The target was dUTP diphosphatase, the enzyme that hydrolyses dUTP to dUMP and pyrophosphate.

Target sequence: MMTGHKNISIRRLHPDAHPLRRGSSQAAATDVAYVGDKSIVIHPGQVVKVPTGWAFAVPDQIAMQVLPRSGLSTKRFLRPANTPGLLDPDYRGELFVALENFGNNVARIDPGEYIAQIMFVPFYKPMFQIENVLSDTERGDGGFGSTEERGRG

Starting design, a 92-residue minibinder: MNRKVRAFNDDLAENQISLAEVIDLETGNILVIQIFKEDGGFVAYVEDEKKNETGTGVMSAETNLPVEPLEEFTEEDILEIAERFDEWEAEQ

Here is the predicted structure of the unmutated complex.
């Protein structure tokens, strides 16, 4: 188990960049906002590259994921087009969110609106070994057995 | 203490009452203060963003502080929370 906190170095690239924000003190993810001077209009099916004004130095063995903001997705039908997005650990440039309008109506985002969340996840980098035969388990090759049994009788 | 408050209340989270930055004008250090409505009362979640030698912000401390359930938090209310955080941090 990790015994300390992972610090993520951040850089404010735009003086008007809005603070990184959590939904609660225990939230796993952090909200990011659009920094800009004008509203962005997003037509149905359009993807727009939205600046946040923040850059991140993600440490080794940590992945940064870009995730939808729940209310934006469920109420306004806007989501990151490449969700869950991954940011390369060596990328030091501005975080942009590729925001997709998957609804049927024209959408608009205003400066300072929170448009996505980011989450920092430790990961394991396995070494793969190719085998001709895998070890047996009770499940075997049954896959998602409960669902298949229900659907096929 | 020479501090400036910037409010960011235009797009609050559903249970969030206030979002502000308190900027130390001499150091450039920033406290990010988020006030949530939670079961059992309002809570201010405070994060201390200190600048290192290269000017990069690094979170150095965080805590939750119970606050009175005001309908609106003024600049003075936010500065008072910042002072309570300073006192808490000094005791760590």

The site comprised the target strand S9–R12, the following loop through S25, and nearby residues including W54, R69, E113 and Y114. All structures and binding outcomes here were computed, not measured. Below, residues belong to the binder unless marked as the target's, and the reference is the best design so far.

## Trial 1

L12W/A13Y/E21V lowered predicted affinity sharply. E21 had formed a salt bridge with target R12, which valine could not replace, while L12 and A13 had only grazed target R21. The variant could not be placed reliably, so the lost charge and added loop bulk were both possible causes.

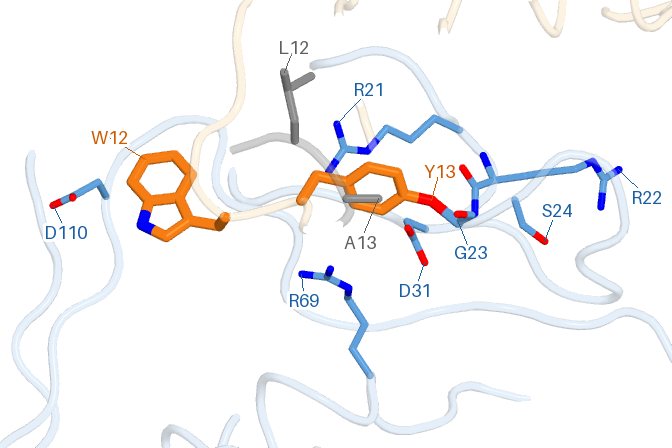
A13Y and L12W near target R21 and R69, with old side chains gray, new ones orange and target residues blue. The close-ups each come from a single predicted structure, whose polar contacts are dashed; only those that persist from model to model count as bonds in the text.

## Trial 2

With A7F/F8Y/G57V, predicted affinity fell. A7 had lacked a steady contact, F8 had rested on target H18 and P19, and G57 had shared a backbone hydrogen bond with target I10. Branched valine may have disturbed that pairing, but the new pose was too uncertain to tell.

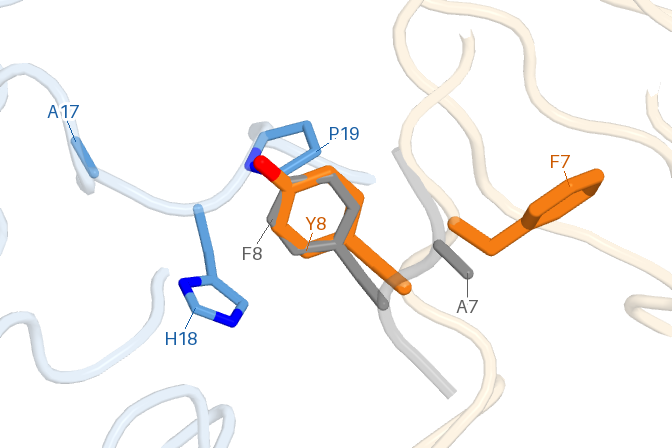
F8Y and A7F with target A17, H18 and P19.

## Trial 3

I30L/F36Q/E47M brought a large fall in predicted affinity and no dependable pose. I30 had brushed target R12, F36 had covered target R22–S24, and E47 had paired with target R22. Removing both a ring and a charge plausibly loosened the hold on that loop.

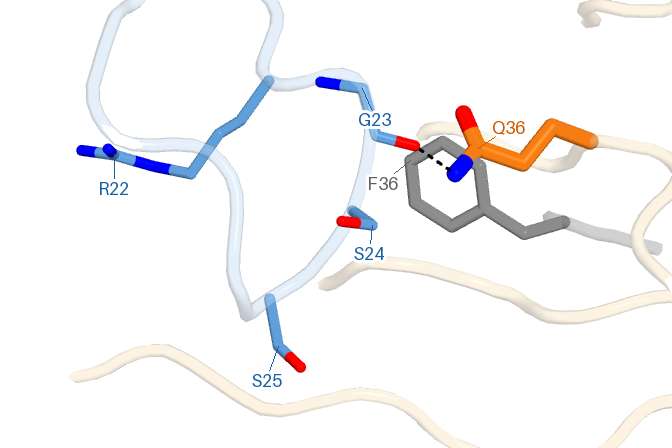
F36Q beside target R22–S25.

## Trial 4

For R6N/F8M/D11W, predicted affinity fell steeply, leaving the binding mode unresolved. R6 had hydrogen-bonded to the backbone of target P15. D11 had made a salt bridge with target R69 and hydrogen bonds with target R21 and Y114. Tryptophan probably suited this polar network poorly, though losing the F8 ring could also have mattered.

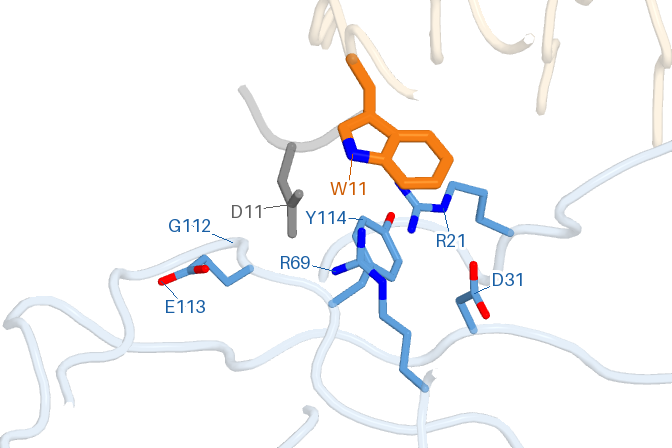
D11W, overlaid on the reference pose, near target R21, R69, E113 and Y114.

## Trial 5

V32F/G57N/N64D greatly reduced predicted affinity. V32 had sat against target P19, and N64 had skimmed target S25. Phenylalanine might have crowded the proline, or polar asparagine might have fitted badly beside target I10; no reliable structure was available to decide.

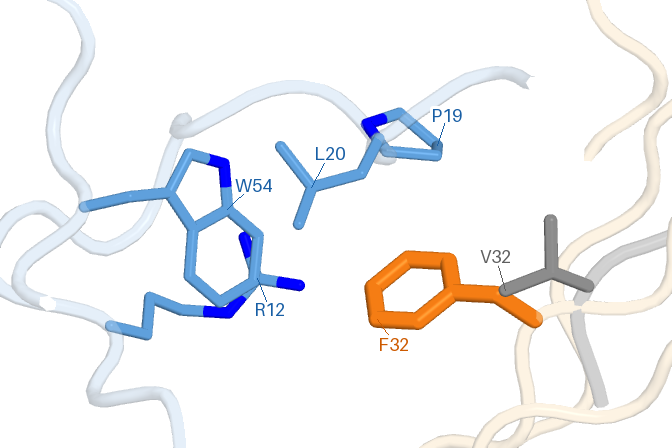
V32F with target R12, P19, L20 and W54.

## Trial 6

After F8W/T56S/N64D, predicted affinity fell and the pose became uncertain. Serine removed a methyl group from T56, which had leaned on target S9, while tryptophan may have been too large for the place F8 had occupied.

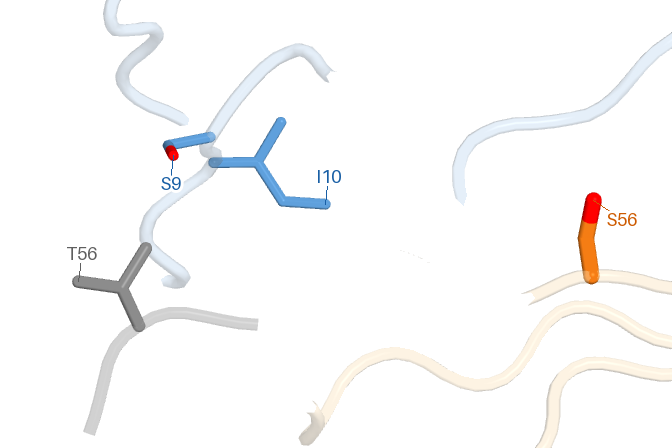
T56S, overlaid on the reference pose, beside target S9 and I10.

## Trial 7

Q16R/E21Y/M59R sent predicted affinity far down, with no trustworthy pose. Q16 had lightly touched target R21 and R22, and M59 target N7. Adding two arginines while removing the acidic partner of target R12 probably ill suited this arginine-rich site.

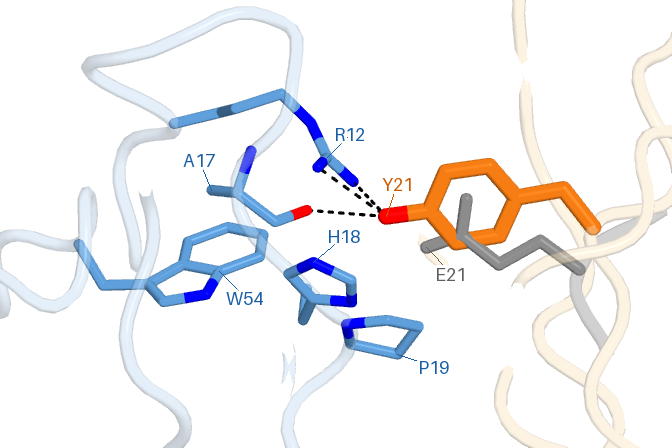
E21Y near target R12, P19 and W54.

## Trial 8

E21F/Y45Q/E49D caused a steep fall in predicted affinity. The mutations removed the E21 charge and the Y45 ring that had lain against target R22, and shortened E49, which had grazed target I10, R12 and W54. Without a settled pose, the new contacts were unknown.

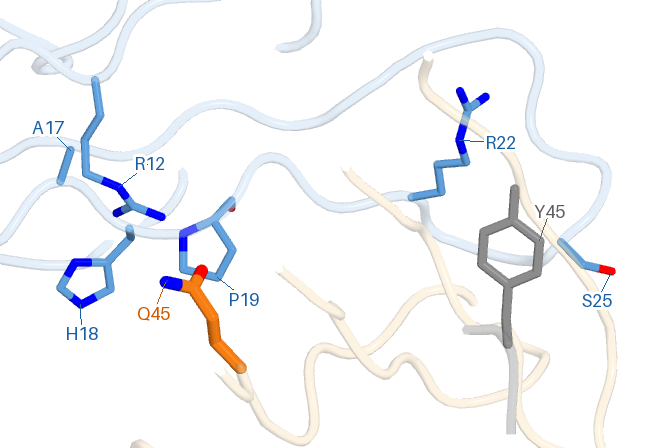
Y45Q, overlaid on the reference pose, with target R22 and S25.

## Trial 9

With E21F/F36Q/E38T, predicted affinity fell heavily and placement was unreliable. E38 had scarcely reached target S25, so the likelier costs were the E21 salt bridge and the F36 packing along target R22–S24.

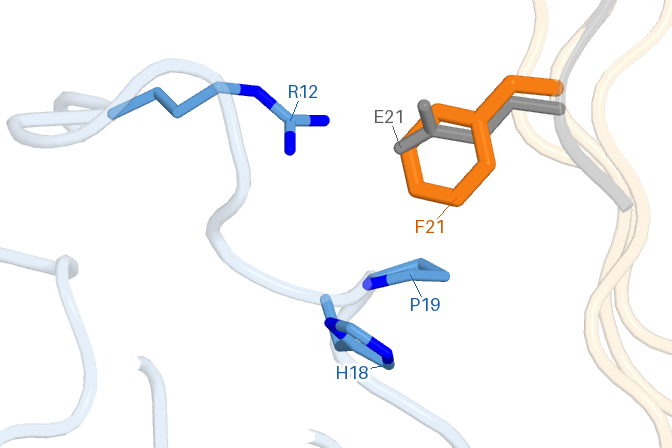
E21F, overlaid on the reference pose, near target R12, H18 and P19.

## Trial 10

R6F/L12E/F36M lowered predicted affinity greatly. On charge alone it might have helped, since R6 had been near target R12, and L12 near target R21 and R69. Losing the R6 hydrogen bond or the flat F36 ring may have outweighed this, although no dependable pose emerged.

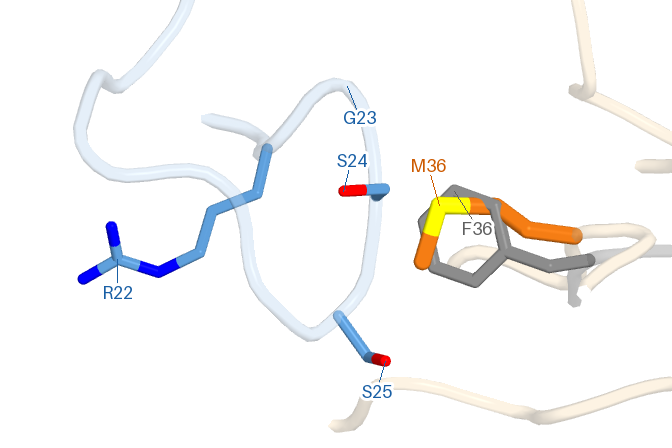
F36M alongside target R22–S25.

## Trial 11

F8Y/V58T/E72V left predicted affinity about the same. Y8 kept the packing on target H18 and P19, suggesting that the added hydroxyl was tolerated. V58 had packed against target N7, whereas T58 only brushed target N7 and I8. Position 72 had no steady contact either way. The starting design remained the reference.

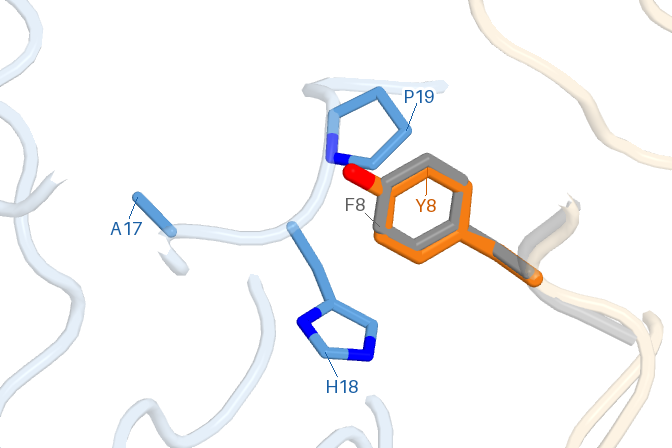
F8Y beside target A17, H18 and P19.

## Trial 12

Under F8V/A13F/N15V, predicted affinity fell sharply, and the pose was unresolved. N15 had made no steady contact. Valine probably covered less of target H18 and P19 than F8 had, while phenylalanine at 13 may have crowded target R21.

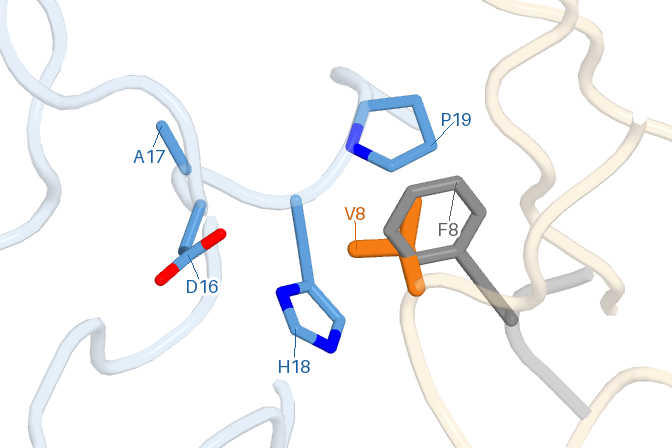
F8V, overlaid on the reference pose, near target D16–P19.

## Trial 13

T54D/G57L/V58T raised predicted affinity sharply. L57 kept the backbone hydrogen bond with target I10 and added packing on target I10 and W54, a nonpolar surface that glycine had no side chain to cover. T58 still lay against target N7 and gained a hydrogen bond to target S9. Position 54, previously without a steady contact, made a backbone hydrogen bond to target R11.

Elsewhere, T56 gained packing on target R11, and V32 lost its packing on target P19. A more fully engaged target strand was the likely explanation, though no mutation was isolated. This variant became the reference.

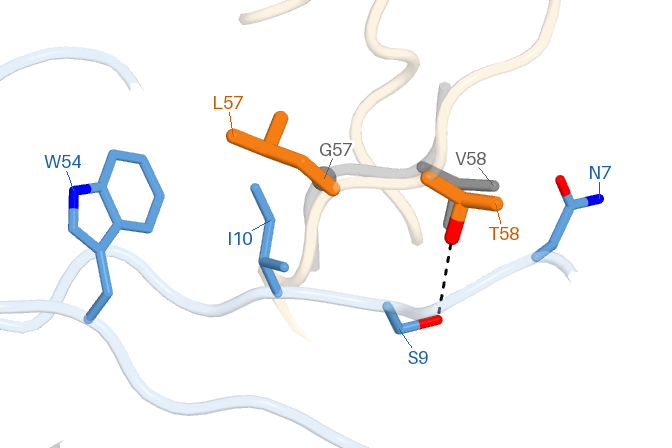
G57L and V58T with target N7, S9, I10 and W54.

## Trial 14

A13S/E21R/Q34E dropped predicted affinity far below the new reference. A13 had rested on target G23, and Q34 had packed against target R21 and hydrogen-bonded to the backbone of target R22. Glutamate lacks glutamine's amide donor, and arginine at 21 probably repelled target R12, but the pose was too uncertain to confirm either effect.

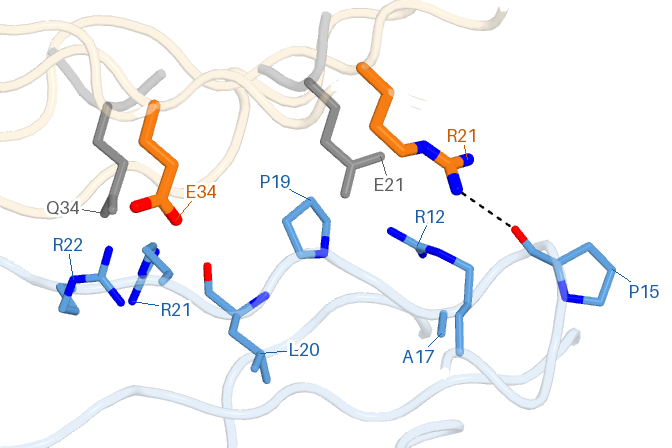
E21R and Q34E near target R12, P19, R21 and R22.

## Trial 15

With F42A/E49L/L70K, predicted affinity rose. None of these positions had a steady contact in the reference, and afterwards only L49 lightly touched target I10, a fitting nonpolar neighbour. Meanwhile, E47 lost its salt bridge with target R22. The contacts did not readily explain the gain. All three mutations were carried into the reference.

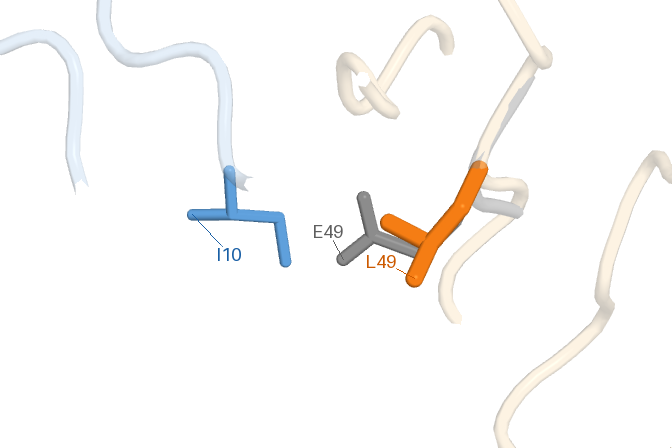
E49L beside target I10.

## Trial 16

R6V/Y45W/M59Q lowered predicted affinity. V6 removed the like charge near target R12 but lost the hydrogen bond to the backbone of target P15. W45 gave up the packing on target R22 and only skimmed target S25, while Q59 gained a faint contact with target N7. These light touches apparently did not offset the losses.

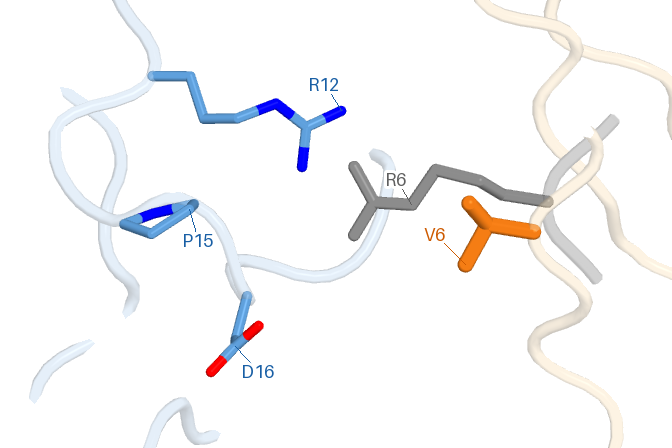
R6V with target R12, P15 and D16.

## Trial 17

E21Q/L57W/S60Q produced a large fall in predicted affinity and no reliable pose. S60 had lacked a steady contact. Glutamine at 21 kept glutamate's shape without the charge that had paired with target R12, and tryptophan may have overfilled the space L57 had occupied against target W54.

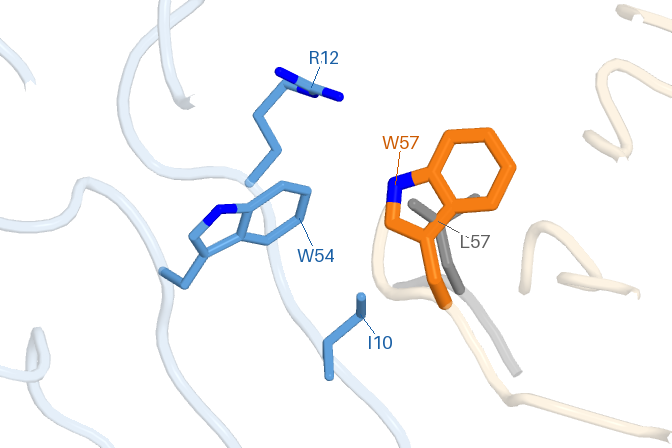
L57W near target I10, R12 and W54.

## Trial 18

For L19I/F36I/E38P, predicted affinity was essentially unchanged. I19 kept packing on target P19 and R21 but not target Y114. I36 traded packing on target S24 for a light touch on target G23, P38 lost a marginal contact with target S25, and A13 no longer packed on target G23. In possible compensation, Y45 reached target S25, T56 met target S9, and E47 regained its salt bridge with target R22. The reference was kept.

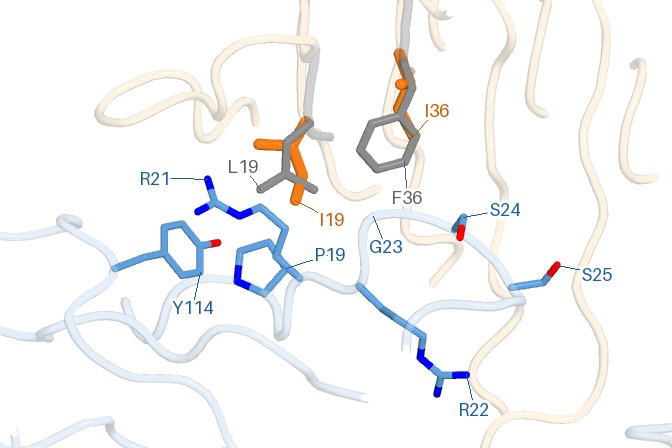
L19I and F36I with target P19, R21, G23, S24 and Y114.

## Final design

The best design came from trial 15. It carried F42A/E49L/T54D/G57L/V58T/L70K, with a confidently modelled interface and predicted affinity far above the start.

Final sequence: MNRKVRAFNDDLAENQISLAEVIDLETGNILVIQIFKEDGGAVAYVEDLKKNEDGTLTMSAETNLPVEPKEEFTEEDILEIAERFDEWEAEQ

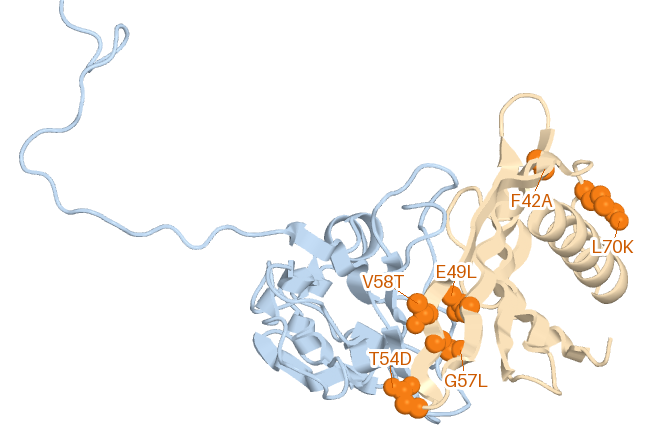
The final complex, with the target pale blue, the binder pale orange and side chains that differ from the start as orange spheres.

Along the target strand, the predictions favored backbone pairing with target I10, supported by a medium nonpolar side chain at 57 against target W54, a hydroxyl at 58 for target S9, and D54 and T56 by target R11. Variants with valine, asparagine or tryptophan at 57 fared worse.

Elsewhere, they favored keeping acids at 21 and 11 for target R12 and R69, phenylalanine or tyrosine at 8 over target H18 and P19, and an aliphatic residue at 19. The best design also kept R6 and Q34 hydrogen-bonded to the target backbone, and F36 and Y45 against the target loop, although a variant with isoleucine at 36 held level.

Because mutations always came in groups, these preferences were inferences. The clearest thing to avoid was replacing E21, as every such variant showed a large fall in predicted affinity. The same held for every variant with a bulky aromatic residue at binder positions 11–13.